The target was a DUF1145 domain-containing protein from a Myxococcales bacterium.

Target sequence: MFILKGAPLQAARAAVLAGWGVGVAAWFVPGLASQRWIVPTLVGIHAIECFAFLPLLRKTGRDGNADLPMLLIFGAVHYLSLDRTPANSDAAEPS

Starting minibinder sequence: SRLVRKLVEALDSGDNERIVDAHDEYADDAKARGYDNDPGAVAFLIPLLEAMMITNFFRKLAAQ

The two are predicted to dock like this:
């Protein structure tokens, strides 16, 4: 299972936040008006990724309500940062 | 080529779980070849997964 972690994870998070920062600023700073496409694109892509990834994350036993804000902000970066082992896999129970 | 073929077959299946499993196998092989979560691997593997998931979403939408 590929899990995004460490410096690559931090770099990916920073790039996404920079994209949000520039995209939001484009609506308030006239010199950035040509960048107003960024926020709608981020929203669209991350909304698609929410539909795709939330069902998969629910199989891992995660609370989808906790993951939804993170997927809306970071999308696949959030998904790849998680341990995605299914909840009913290899749960050895002494009995 | 085997791993690329699995990615293509997973995408053709329309099953997001198959797609992420094929991507995980591709990424683990890349890690074994020396892409130890370095920035170059991240710069490729993240947009690859996003492109496949977005492609599958729009293909399903067009089929409705």
């Amino acid at each position: 299972m590929f899990i995004l972690k460490g410096a690559p994870l931090q770099a990916a998070r920073a790039a996404v936040l920079a994209g949000w920062g520039v995209g939001v600023a484009a609506w308030f700073v006239p010199g950035l008006a040509s960048q107003r496409w960024i926020v709608p694109t981020l929203v669209g892509i991350h909304a698609i990724e929410c539909f795709a990834f939330l069902p998969l994350l629910r199989k891992t036993g995660r609370d989808g309500n906790a993951d939804l804000p993170m997927l809306l902000i970071f999308g696949a970066v959030h998904y790849l940062s998680l341990d995605r082992t299914p909840a009913n896999s290899d749960a050895a129970e002494p009995s | 080529s085997r791993l690329v073929r699995k990615l293509v077959e997973a995408l053709d299946s329309g099953d997001n779980e198959r797609i992420v499993d094929a991507h995980d196998e591709y990424a683990d092989d890349a890690k074994a070849r020396g892409y130890d979560n370095d920035p170059g691997a991240v710069a490729f593997l993240i947009p690859l997964l996003e492109a496949m998931m977005i492609t599958n979403f729009f293909r399903k939408l067009a089929a409705q």

All structures and outcomes below were computed, from predictions of the complex and its interface, and none was measured.

The variant E17Q+L49F+E50F was predicted to weaken binding greatly relative to the starting design. In the starting binder, Glu17 on helix 2 formed a salt bridge with target Lys59 and touched target Leu56. On helix 3, Leu49 nestled against target Phe53, Tyr79 and Leu80, and Glu50 lay against target Glu49 and Ala76. The variant could not be placed reliably on the target. Losing the salt bridge and adding two bulky rings were both plausible causes, but their effects could not be separated.

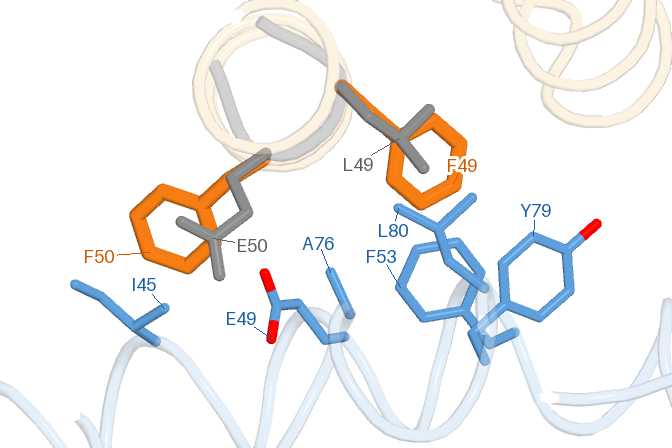
Binder swaps E50F and L49F are overlaid on the earlier pose, with old side chains in gray, new ones in orange, and target Ile45, Glu49, Phe53, Ala76, Tyr79 and Leu80 in blue. Throughout, dashed lines are the polar contacts of just the one model drawn; the text counts only contacts that most of the models share.

The single swap L49V also weakened predicted binding sharply. No dependable binding position emerged, so the contacts of the new valine were unknown. Valine is shorter than leucine and branches closer to the backbone, so it probably could not fill the space beside target Phe53, Tyr79 and Leu80. Hydrophobic character alone seemed insufficient there.

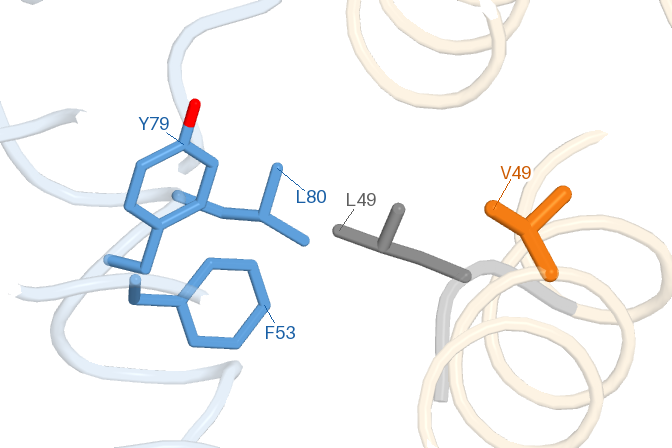
Binder swap L49V is overlaid on the earlier pose beside target Phe53, Tyr79 and Leu80.

With A27S, on helix 2, binding was predicted to weaken. The serine touched target Phe2 as the alanine had, and binder Ile46 gained a contact with target Leu80. The contacts did not account for the decline, although a polar hydroxyl may have been a poorer neighbor for the aromatic ring than a plain methyl group.

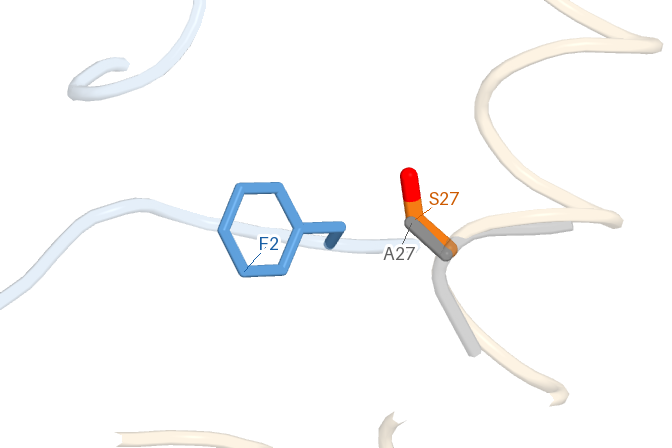
Binder swap A27S is shown with target Phe2.

V42F, on helix 3, left predicted binding essentially unchanged and was not kept. Binder Val42 had rested against target Leu4 and Pro8, whereas the phenylalanine met target Phe2 and Pro8. The larger side chain apparently traded one hydrophobic partner for another without net benefit.

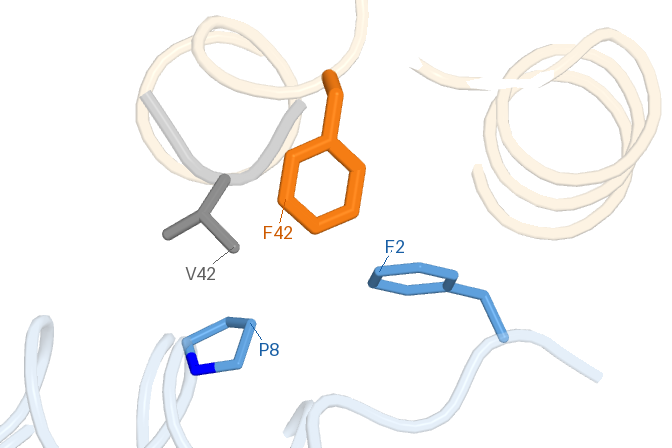
Binder swap V42F is shown with target Phe2 and Pro8, the old binder overlaid on the new pose.

Combining D24G+I46L+E50P was predicted to weaken binding severely. Binder Asp24, on helix 2, had touched target Met1 and formed a salt bridge with target Arg84, while binder Ile46, on helix 3, had contacted target Val77. The variant's placement was uncertain. Glycine cannot form the salt bridge, and both glycine and proline tend to destabilize helices, but no single swap could be blamed.

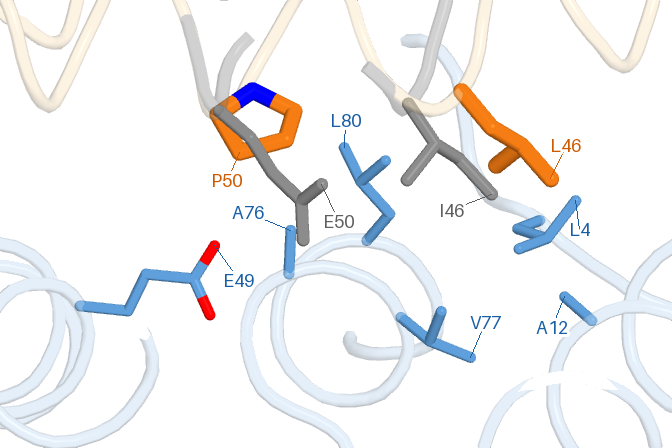
Binder swaps I46L and E50P are shown with target Leu4, Ala12, Glu49, Ala76, Val77 and Leu80.

E50S was predicted to strengthen binding, and this variant replaced the starting design as the running best. Binder Glu50 had held its negative charge close to that of target Glu49. The serine gave up the contact with target Ala76 and hydrogen-bonded to that glutamate, which probably turned a repulsion into an attraction. Elsewhere, binder His23 gained a contact with target Leu80, and binder Ile46 with target Leu4.

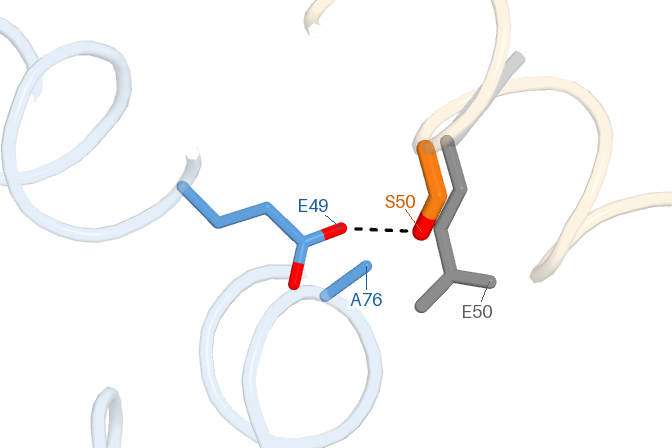
Binder swap E50S is shown with target Glu49 and Ala76.

Adding D28N, on helix 2, made no appreciable difference to predicted binding, and the running best stood. Binder Asp28 had lain against target Met1 and Phe2 and hydrogen-bonded to their backbone. The asparagine retained only a packing contact with target Phe2, suggesting that those hydrogen bonds contributed little overall.

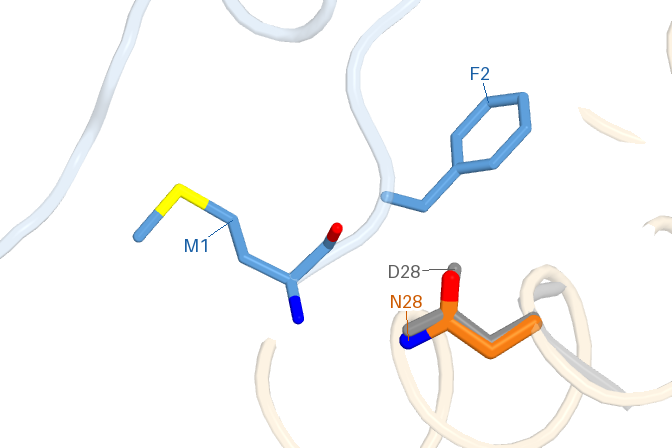
Binder swap D28N is shown with target Met1 and Phe2.

The variant Y26A+D28N+N37Q strengthened predicted binding, and all three swaps were carried forward. In the binder's loop, Asn37 had made no lasting contact with the target, whereas Gln37 hydrogen-bonded to the backbone of target Ile3 and Lys5 and lay against target Leu4 and Lys5. Binder position 26, on helix 2, had no persistent target partner before or after, and binder Asn28 only grazed target Met1 and Phe2. Binder Val42 picked up target Leu4, while binder Leu45 lost target Phe2. The longer reach of glutamine was a plausible source of the gain, particularly as D28N alone had been neutral, but N37Q was not tested apart from the other swaps.

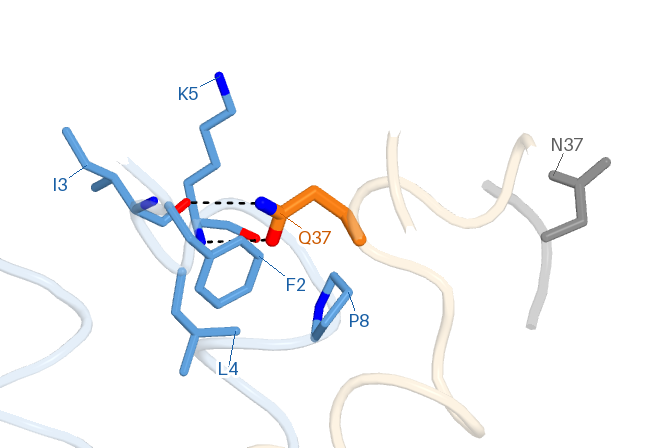
Binder swap N37Q is shown with target Phe2, Ile3, Leu4, Lys5 and Pro8, the old binder overlaid on the new pose.

Stronger binding was also predicted for I54V, on helix 3, which joined the running best. Both isoleucine and valine contacted target Ile45 and Ile48, so the contacts offered no explanation. Valine, smaller by one carbon, may have sat more comfortably against this hydrophobic stretch of target helix.

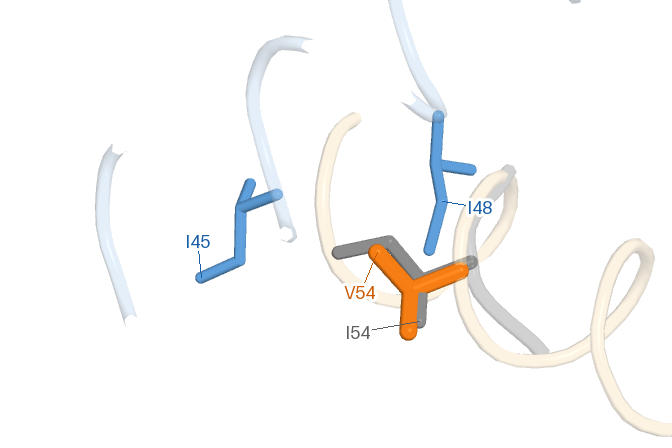
Binder swap I54V is shown with target Ile45 and Ile48.

At the same position, V54Y was predicted to weaken binding greatly. The tyrosine kept the contact with target Ile45 but lost target Ile48, and instead touched and hydrogen-bonded to target Glu49. The new bond evidently did not compensate. Together with the gain from valine, this suggested a site suited to a compact, nonpolar side chain.

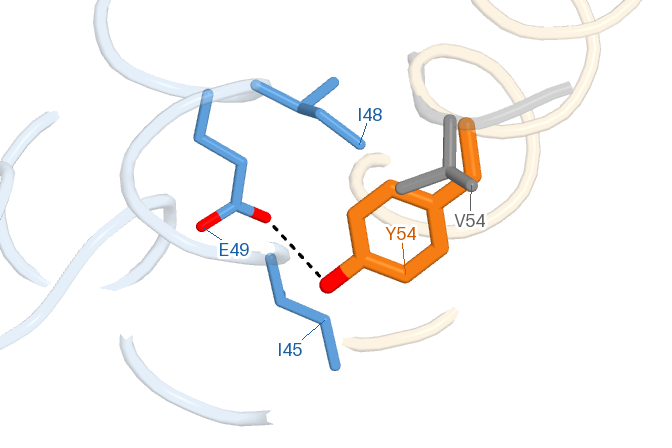
Binder swap V54Y is shown with target Ile45, Ile48 and Glu49.

A27M weakened predicted binding. The methionine still touched target Phe2, but the surrounding contacts shifted. Binder Asp24 and Asn28 came to rest against target Phe2, and binder Ile46 against target Leu80. Meanwhile, binder Val20 lost target Leu56, and binder Asp24 and Gln37 lost their hydrogen bonds to the target backbone at Phe2 and Ile3, respectively. The longer side chain may have nudged the target's N-terminal segment out of position.

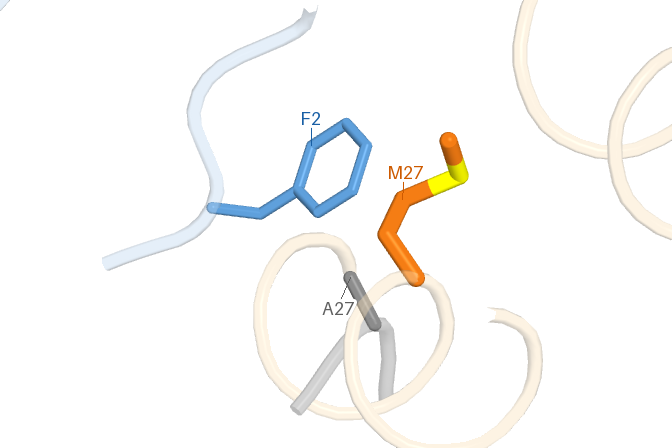
Binder swap A27M is shown with target Phe2.

For N16K+A27M+I46P, the prediction was much weaker binding. In the running best, binder Asn16 on helix 2 only brushed target Ala52 and Leu56, binder Ala27 met target Phe2, and binder Ile46 contacted target Leu4 and Val77. The variant had no trustworthy bound arrangement. A27M had already been unfavorable alone, and proline may additionally have distorted helix 3, though an effect of the lysine could not be excluded.

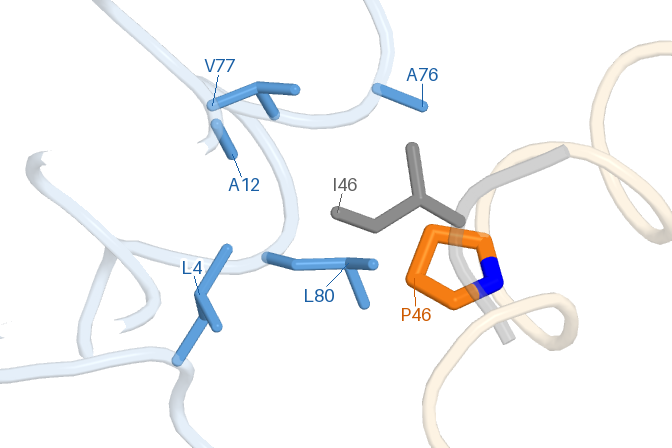
Binder swap I46P is overlaid on the earlier pose beside target Leu4, Ala12, Ala76, Val77 and Leu80.

A27E was predicted to weaken binding by a wide margin. The glutamate remained against target Phe2, and binder Gln37 gained a contact with that residue, so lost contacts were not the explanation. Holding a charge against a hydrophobic ring probably carried a cost in shed water. Serine, methionine and glutamate had all fared worse than alanine, consistent with a position that needed to be both small and nonpolar.

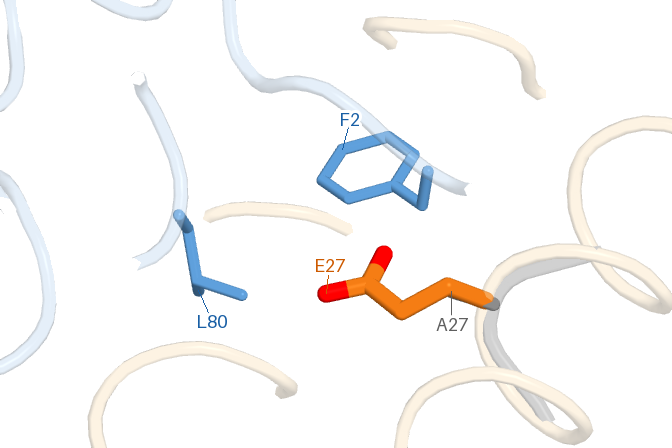
Binder swap A27E is shown with target Phe2 and Leu80.

Predicted binding weakened steeply with Q37E+S50E+V54T. Binder Glu37 lost the glutamine's hydrogen bonds to the backbone of target Ile3 and Lys5 and only skimmed target Pro8, perhaps because a carboxylate cannot donate hydrogen bonds as an amide can. Binder Glu50 again touched target Ala76 and set a like charge beside target Glu49, in place of the serine's hydrogen bond. Binder Thr54 kept target Ile48 but lost target Ile45. Although binder Asn28 gained a contact with target Phe2, each swap had removed an interaction, and their shares in the decline were unresolved.

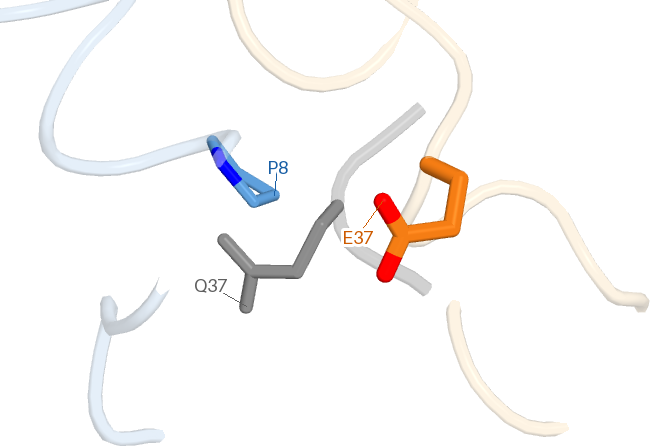
Binder swap Q37E is shown with target Pro8, the old binder overlaid on the new pose.

M53I, on helix 3, was predicted to strengthen binding and entered the running best. The isoleucine preserved the methionine's contacts with target Ala52 and Phe53 and also reached target Glu49, while binder Phe57 lost contact with target Phe51. A branched, less flexible hydrophobic side chain may have fitted this face of the target helix more closely and given up less freedom on binding.

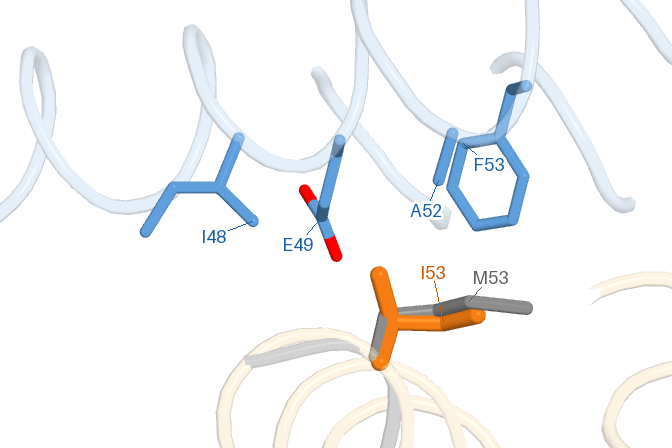
Binder swap M53I is shown with target Ile48, Glu49, Ala52 and Phe53.

H23M+Q37V+S50Y weakened predicted binding drastically. Beforehand, binder His23 on helix 2 had touched target Leu80, binder Gln37 had hydrogen-bonded to the backbone of target Ile3 and Lys5, and binder Ser50 to target Glu49. The variant's position on the target was too uncertain to assign new contacts. The valine side chain cannot form hydrogen bonds, and tyrosine may have been too bulky for the serine's place, but none of the three swaps was isolated.

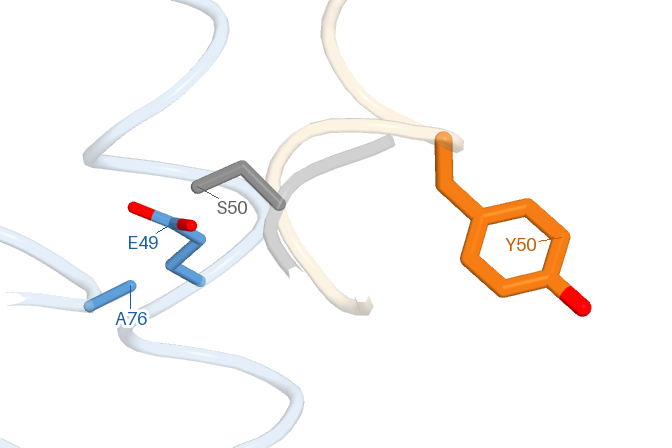
Binder swap S50Y is overlaid on the earlier pose beside target Glu49 and Ala76.

The best design overall carried Y26A+D28N+N37Q+E50S+M53I+I54V. It was predicted to bind far more strongly than the starting design, and its interface was modelled with confidence.

Final binder sequence: SRLVRKLVEALDSGDNERIVDAHDEAANDAKARGYDQDPGAVAFLIPLLSAMIVTNFFRKLAAQ

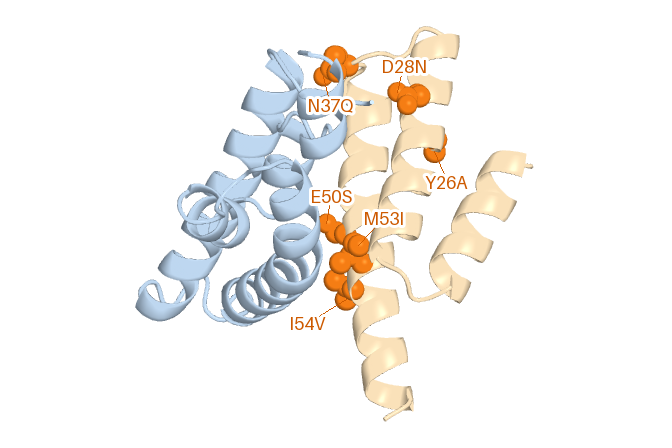
The whole final complex is shown with the target in pale blue, the binder in pale orange, and the side chains that differ from the start as orange spheres.

Taken together, the predictions favored a binder whose helix 3 presented a closely fitted hydrophobic face. Binder Leu49 sat against target Phe53, Tyr79 and Leu80, binder Ile53 against target Ala52 and Phe53, and binder Val54 against target Ile45 and Ile48. Binder Val42 and Ile46 extended this face to target Leu4, Pro8 and Val77, and binder Phe57 and Phe58 covered target Ile48, although those rings were never varied. Within the face, binder position 50 did best with a small, neutral hydrogen-bond donor, serine, opposite target Glu49.

Along the target's N-terminal segment, the favored binder placed Ala27 against target Phe2 and offered the amide of Gln37 to the target backbone, the latter supported only by combined swaps. It also retained salt bridges from binder Glu17 and Asp24 to target Lys59 and Arg84, respectively, neither tested alone. Binder position 28 tolerated aspartate or asparagine, and position 42 valine or phenylalanine. The predictions argued against giving the binder polarity, bulk or especially negative charge at position 27, a shorter valine at 49, an acid at 50 or a large aromatic ring at 54. Less directly, they also disfavored aromatic rings at position 50 and glycine or proline within the contacting helices.